The target was a bacterial DUF488 domain-containing protein.

Target sequence: MIFTSCFRISGHLPQAVAICRRSPKGWTGKAYRPLAPSWPLVKAGLPPEEFIRAYRAEVLDKLNPQKVLDDLGGDNFIMLCWEPPGQFCHRQVVAAWLKKELGLDVPEFNPRLRRHREWLREMQERRSTTPP

Starting nanobody, numbered sequentially along the chain: EVQLVESGGGVVQPGGSLRLSCAASGFTVSSFSSYWYRQAAGIERELIASILRQGFTNYVDSVKGRFTISRDNSENTMYLQMNSLRAEDTGLYYCTARRPIERNGNIIDAEEYWGQGTLVTVSS

Modelled complex:
């Protein structure tokens, strides 16, 4: 499964990949900078509709969505931005793009949902060594 | 030096089959994800098939069930088996190989190599 999330909720997880221009100080996880908006776009303070158009033109229209998934290891990762759930963030534009182009559902990660916790447990078991 | 060389293109009748080959040198095909693009006249190149390092494959809808991407790691070669060919499959076919560039745990770009293309003509 592929999710969106934020650093506060999912930044400690090994599946986490930052897709923003700057990661938190001291954070040691992976980042994927080709999905990050440019500094001018970050600083422009655009309303969501204008941001979406500019972000698509500057970033998404220049990328191939299957190649982005392939760079990230295919199908089990969590894309992080700074904004908490409920605030607009470009991670939502990426999720919609993956849905439109590849038919993928990319939900916001919710640690209160049993299915999401079970997915994490399965990922940990795959990374663990041989059973006793 | 990294090099990709396509072969196997040609002229075929509708409903026919072709197998394209993409021989790699300078890298191990299993370390990269591999892709086939096609370009018809007057149209942008389109990604039609991919095979990941792990062996997972993906296809665009227009070729699903007709085309099969594969690789043979012992021959360091990728393939595209094309069956039930149609006139709209006519075009120049490119193979590519891609691997992320990491710096301090960050993917900042990707290295990507392209072949020169092989022409497929489906003549009615």
């Amino acid at each position: 499964m592929i999710f969106t999330s934020c650093f506060r909720i999912s930044g400690h997880l090994p599946q986490a990949v930052a897709i923003c221009r700057r990661s938190p100080k001291g954070w040691t996880g992976k980042a994927y900078r080709p999905l990050a908006p440019s500094w001018p776009l970050v600083k422009a303070g655009l309303p969501p509709e204008e941001f979406i158009r500019a972000y698509r033109a500057e970033v998404l229209d220049k990328l191939n969505p299957q190649k982005v998934l392939d760079d990230l290891g295919g199908d089990n990762f969590i894309m992080l931005c700074w904004e908490p759930p409920g605030q607009f963030c470009h991670r939502q534009v990426v999720a919609a793009w993956l849905k439109k182009e590849l038919g993928l559902d990319v939900p916001e990660f919710n640690p209160r949902l049993r299915r999401h916790r079970e997915w994490l447990r399965e990922m940990q078991e795959r990374r663990s060594t041989t059973p006793p | 030096e990294v090099q990709l060389v396509e072969s196997g293109g040609g002229v075929v009748q509708p409903g026919g089959s072709l197998r394209l080959s993409c021989a790699a040198s300078g890298f191990t095909v299993s370390s990269f994800s591999s892709y086939w693009y096609r370009q018809a006249a007057g149209i942008e190149r389109e990604l039609i098939a991919s095979i990941l390092r792990q062996g997972f494959t993906n296809y665009v809808d227009s070729v699903k069930g007709r085309f099969t991407i594969s690789r043979d790691n012992s021959e360091n070669t990728m393939y595209l088996q094309m069956n039930s060919l149609r006139a709209e499959d006519t075009g120049l076919y490119y193979c590519t190989a891609r691997r992320p560039i990491e710096r301090n745990g960050n993917i900042i770009d990707a290295e990507e190599y392209w072949g020169q293309g092989t022409l497929v003509t489906v003549s009615s």

Every structure and verdict on binding here came from computation rather than experiment.

## Candidate 1: D109G

The binder's Asp109, in CDR3, only grazed the target's Pro34. With D109G, the candidate scored level with the starting design, which remained the current lead. Glycine grazed the same proline, suggesting that the aspartate added little.

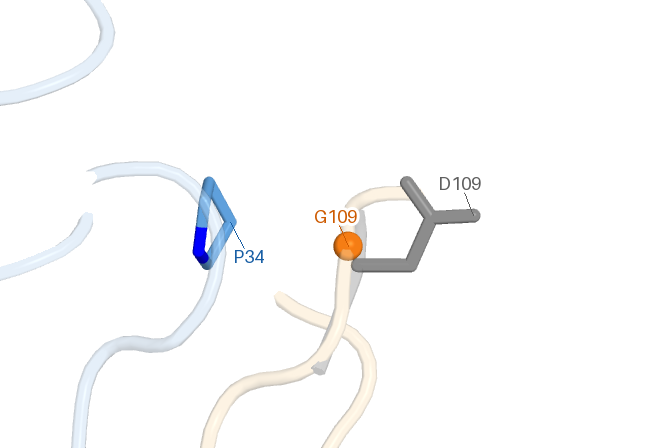
D109G beside target Pro34, with the old side chain gray, the new residue orange and the target blue. Throughout, dashed lines are the polar contacts of just the one model drawn; some don't hold up in repeat predictions, and the text doesn't count them.

## Candidate 2: R98Y, I101V, N106E

In CDR3, Arg98 formed a salt bridge with target Asp71 and lay against Lys67, despite their like charges. Binder Ile101 had no steady contact, while Asn106 touched target Ala31 and hydrogen-bonded to its backbone.

The trio scored far below the lead, and no reliable binding pose emerged. Losing the salt bridge was a plausible cause, though no mutation was isolated.

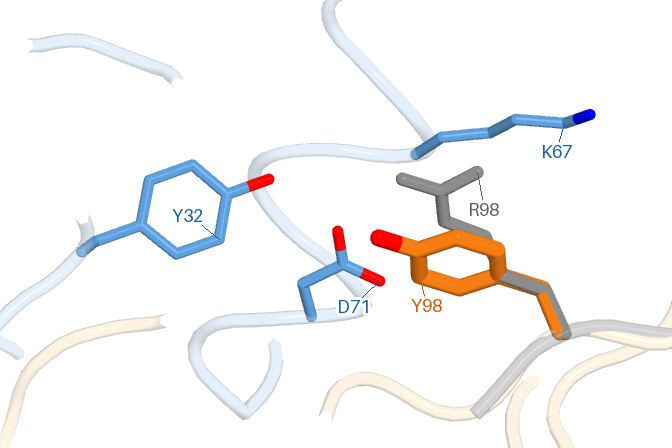
R98Y laid onto the earlier pose, near target Tyr32, Lys67 and Asp71.

## Candidate 3: S31D, R98Y

R98Y again replaced the arginine paired with target Asp71, and S31D changed a CDR1 serine with no stable contact. This pair scored far below the lead and could not be placed confidently. Suspicion of R98Y grew, although the added acid might also have hurt.

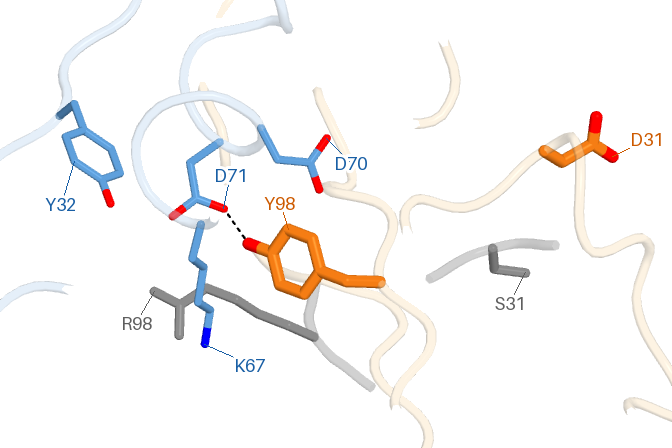
R98Y and S31D with target Tyr32, Lys67, Asp70 and Asp71.

## Candidate 4: S33D, G105S, I108V

All three original residues touched the target lightly: CDR1's Ser33 at Asp70, and CDR3's Gly105 at Gly29 through Ala31 and Ile108 at Arg33 and Pro34. The candidate scored far below the lead, with its pose uncertain. An aspartate could have repelled target Asp70, or the loop may have needed glycine's flexibility.

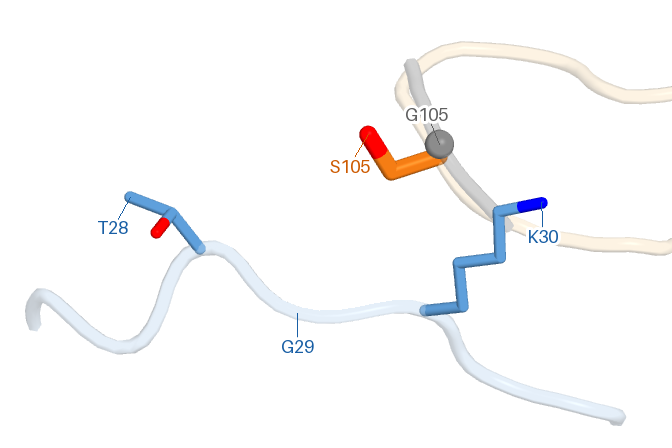
G105S near target Thr28, Gly29 and Lys30.

## Candidate 5: S33K, P100S

Binder Ser33 brushed target Asp70, while Pro100 in CDR3 rested against target Asp71. Together, S33K and P100S scored far below the lead and gave no dependable pose. Position 33 may have had little room for either charge, and removing proline may have loosened CDR3.

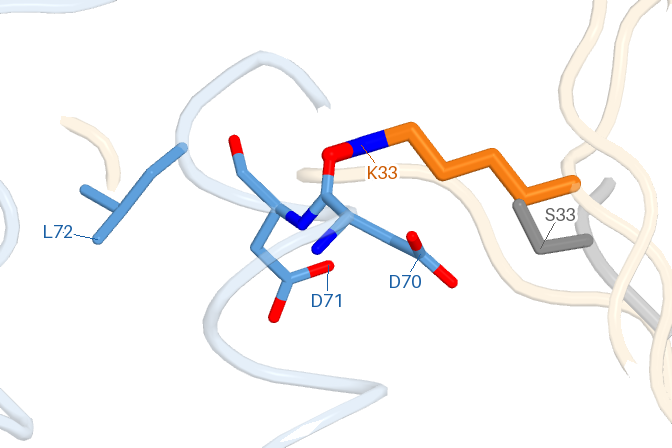
S33K beside target Asp70, Asp71 and Leu72.

## Candidate 6: Y35H

Tyr35 in CDR1 lay against target Lys67 and Asp70, hydrogen-bonding to the latter. Y35H scored below the lead, and the model settled on no clear pose. The shorter histidine probably could not reproduce tyrosine's combination of reach and packing.

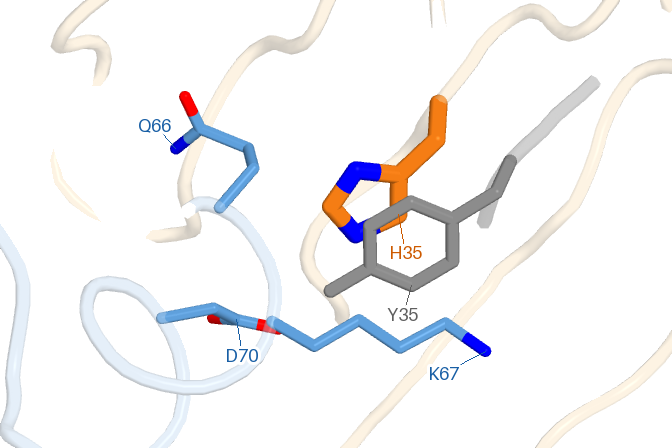
Y35H with target Gln66, Lys67 and Asp70.

## Candidate 7: N58P, R98W, I107A

Asn58 in CDR2 skimmed target Gln66, and binder Arg98 paired with Asp71. Ile107 in CDR3 leaned on target Tyr32 and made backbone hydrogen bonds with Ala31 and Arg33.

The result scored far below the lead, without a trustworthy pose. A lost salt bridge, reduced hydrophobic packing or proline's backbone constraint could each have contributed.

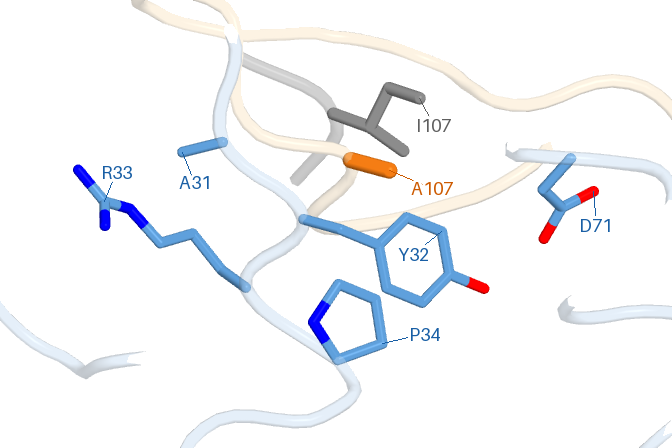
I107A laid onto the earlier pose, with target Ala31 through Pro34 and Asp71.

## Candidate 8: S50Y, N106F

Ser50 in CDR2 had no lasting contact, whereas binder Asn106 hydrogen-bonded to the backbone of target Ala31. Making both aromatic scored far below the lead and left the pose unresolved. Crowding by either ring was one possible explanation.

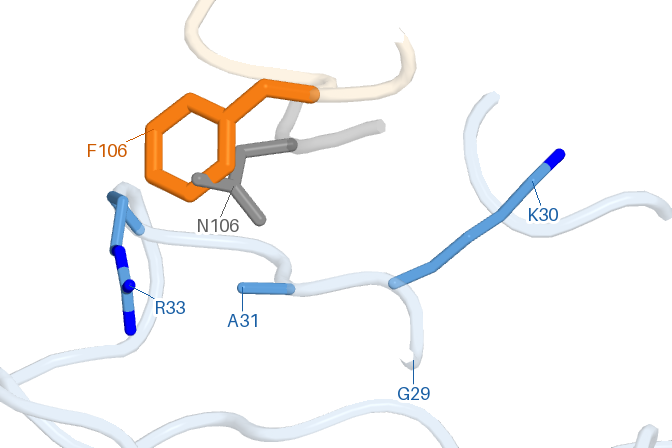
N106F laid onto the earlier pose, near target Gly29, Lys30, Ala31 and Arg33.

## Candidate 9: T57I, N104R, D109G

Neither Thr57 in CDR2 nor Asn104 in CDR3 steadily touched the target, and binder Asp109 only brushed its Pro34. This combination scored above the starting design and became the current lead.

None of the new residues made a steady contact. Elsewhere, binder Ser33 gained a hydrogen bond to target Asp70, Tyr35 shifted its packing from target Asp70 to Gln66, and Leu52 reached target Leu69. Binder Tyr37 and Asn106 lost their packing against Lys67 and Ala31, respectively. The benefit appeared indirect, and the contacts did not reveal which mutation supplied it.

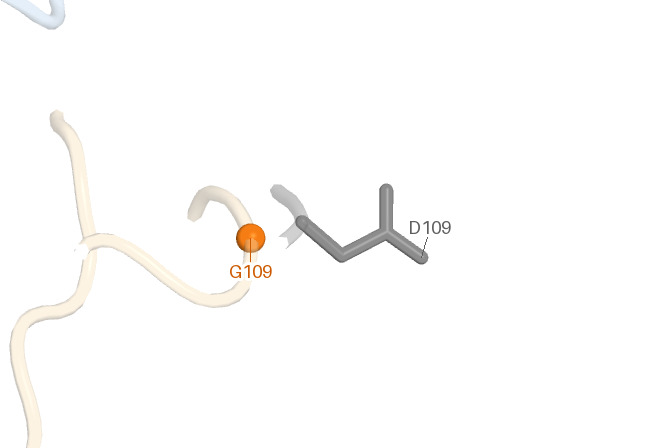
D109G, with no target residue close enough to draw.

## Candidate 10: Y35S

In the new lead, Tyr35 pressed against target Gln66 and Lys67 and hydrogen-bonded to Asp70. Y35S scored far below that lead, with no convincing pose. Serine kept a hydroxyl but presumably lacked the reach and packing surface of the ring.

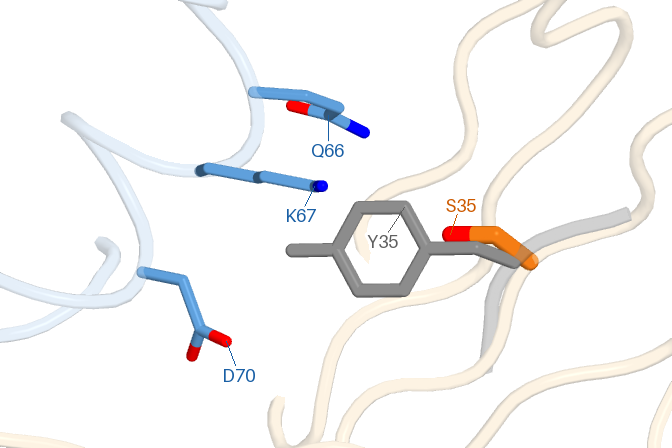
Y35S laid onto the earlier pose, beside target Gln66, Lys67 and Asp70.

## Candidate 11: L52Y

Leu52 in CDR2 nestled against target Leu69 and Asp70. Swapping it for tyrosine scored far below the lead, and the binder could not be positioned reliably. The larger, more rigid side chain probably did not fit against this helix.

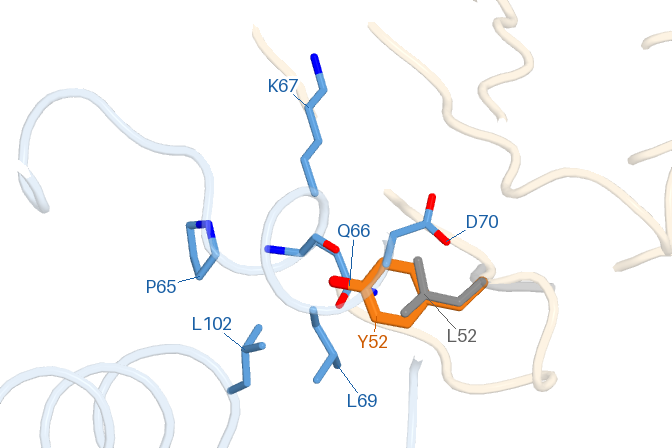
L52Y laid onto the earlier pose, among target residues including Leu69, Asp70 and Leu102.

## Candidate 12: S31K

Ser31 in CDR1 had no consistent target partner. S31K scored about level with the lead and was not carried forward. Lysine found no partner either, which likely explained the tolerance.

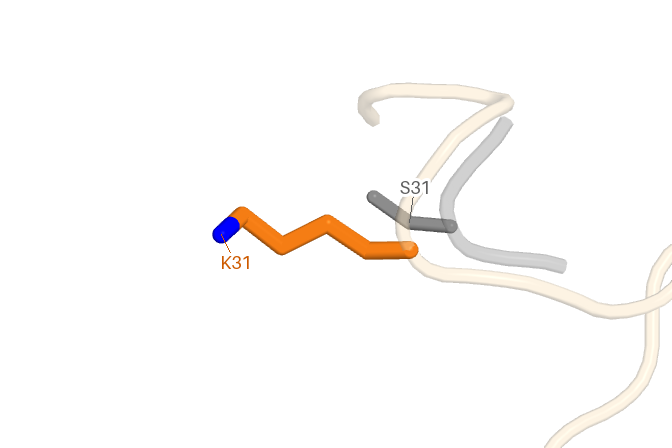
S31K, with no target residue near enough to show.

## Candidate 13: I107F

Binder Ile107 now lay against target Tyr32 and Asp71, with a backbone hydrogen bond to Ala31. I107F scored above the lead and replaced it.

Phenylalanine kept those contacts and also reached target Pro34, while binder Tyr35 lost its packing against Gln66. Aromatic rings sit well against tyrosine and proline, so fuller coverage of this patch probably explained the gain.

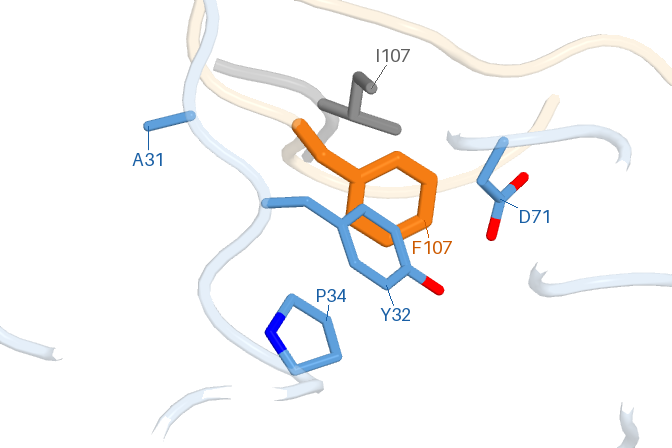
I107F with target Ala31, Tyr32, Pro34 and Asp71.

## Candidate 14: F56R, N106E

Phe56 in CDR2 rested on target Leu69 and Leu104, while binder Asn106 by now only grazed Ala31. The pair scored above the current lead, and both mutations were kept.

Arg56 retained the contact with target Leu104 but lost Leu69. Glu106 settled against target Ala31 and Arg33, forming a salt bridge with the latter. That charge pair was a plausible source of the gain, but neither mutation was tested alone. N106E had also appeared in candidate 2, hinting that its companions caused that drop.

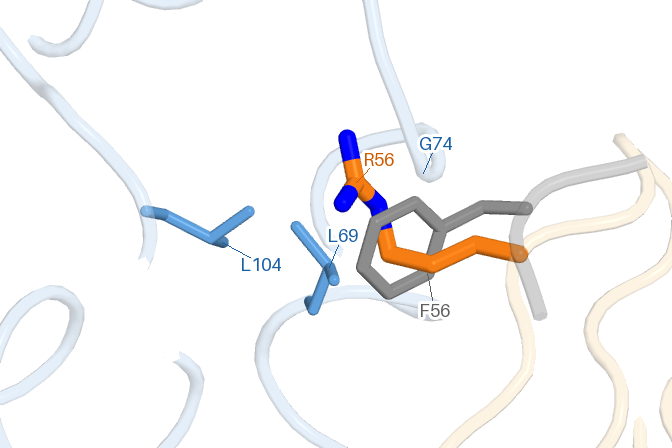
F56R near target Leu69, Gly74 and Leu104.

## Candidate 15: E102W, F107E

In CDR3, Glu102 formed a salt bridge with target Lys30, and Phe107 covered target Tyr32, Pro34 and Asp71. The double mutant scored far below the lead.

Trp102 lay across target Lys30, Ala31 and Tyr32 but gave up the salt bridge. Glu107 kept the backbone bond and Tyr32 contact, yet lost Pro34 and brought negative charge close to target Asp71. Either change could have driven the decline.

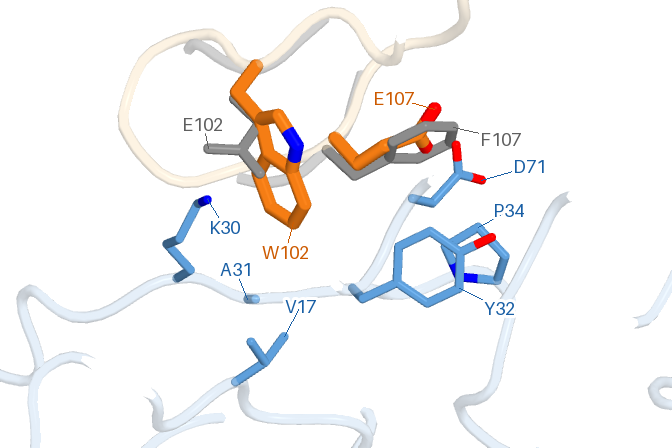
F107E and E102W with target residues including Lys30, Tyr32, Pro34 and Asp71.

## What this target wants

Candidate 14 was the best overall, scoring far above the start with a confidently predicted interface. It carried F56R, T57I, N104R, N106E, I107F and D109G.

Final sequence: EVQLVESGGGVVQPGGSLRLSCAASGFTVSSFSSYWYRQAAGIERELIASILRQGRINYVDSVKGRFTISRDNSENTMYLQMNSLRAEDTGLYYCTARRPIERRGEFIGAEEYWGQGTLVTVSS

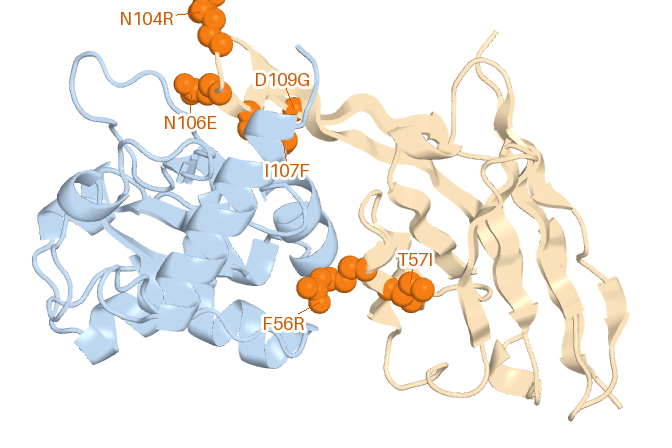
The final complex, with the target pale blue, the binder pale orange and side chains that differ from the start as orange spheres.

Along the target helix bearing Lys67, Asp70 and Asp71, the predictions favored well-fitted polar partners. Binder Ser33 and Tyr35 hydrogen-bonded to Asp70, Arg98 paired with Asp71, and framework Tyr37 and CDR3's Glu112 engaged Lys67. Binder Leu52 and Pro100 added compact packing. Single mutations directly supported tyrosine at 35 and leucine at 52.

Around target Lys30 through Pro34, the predictions favored backbone hydrogen bonds from binder Gly105 and Phe107, an aromatic ring at 107 and, less certainly, glutamates at 102 and 106 facing Lys30 and Arg33.

For predicted binding, the clearest things to avoid were shrinking Tyr35 and putting a bulky ring at 52. Combined mutations also cautioned against replacing Arg98, charging position 33 or placing an acid at 107.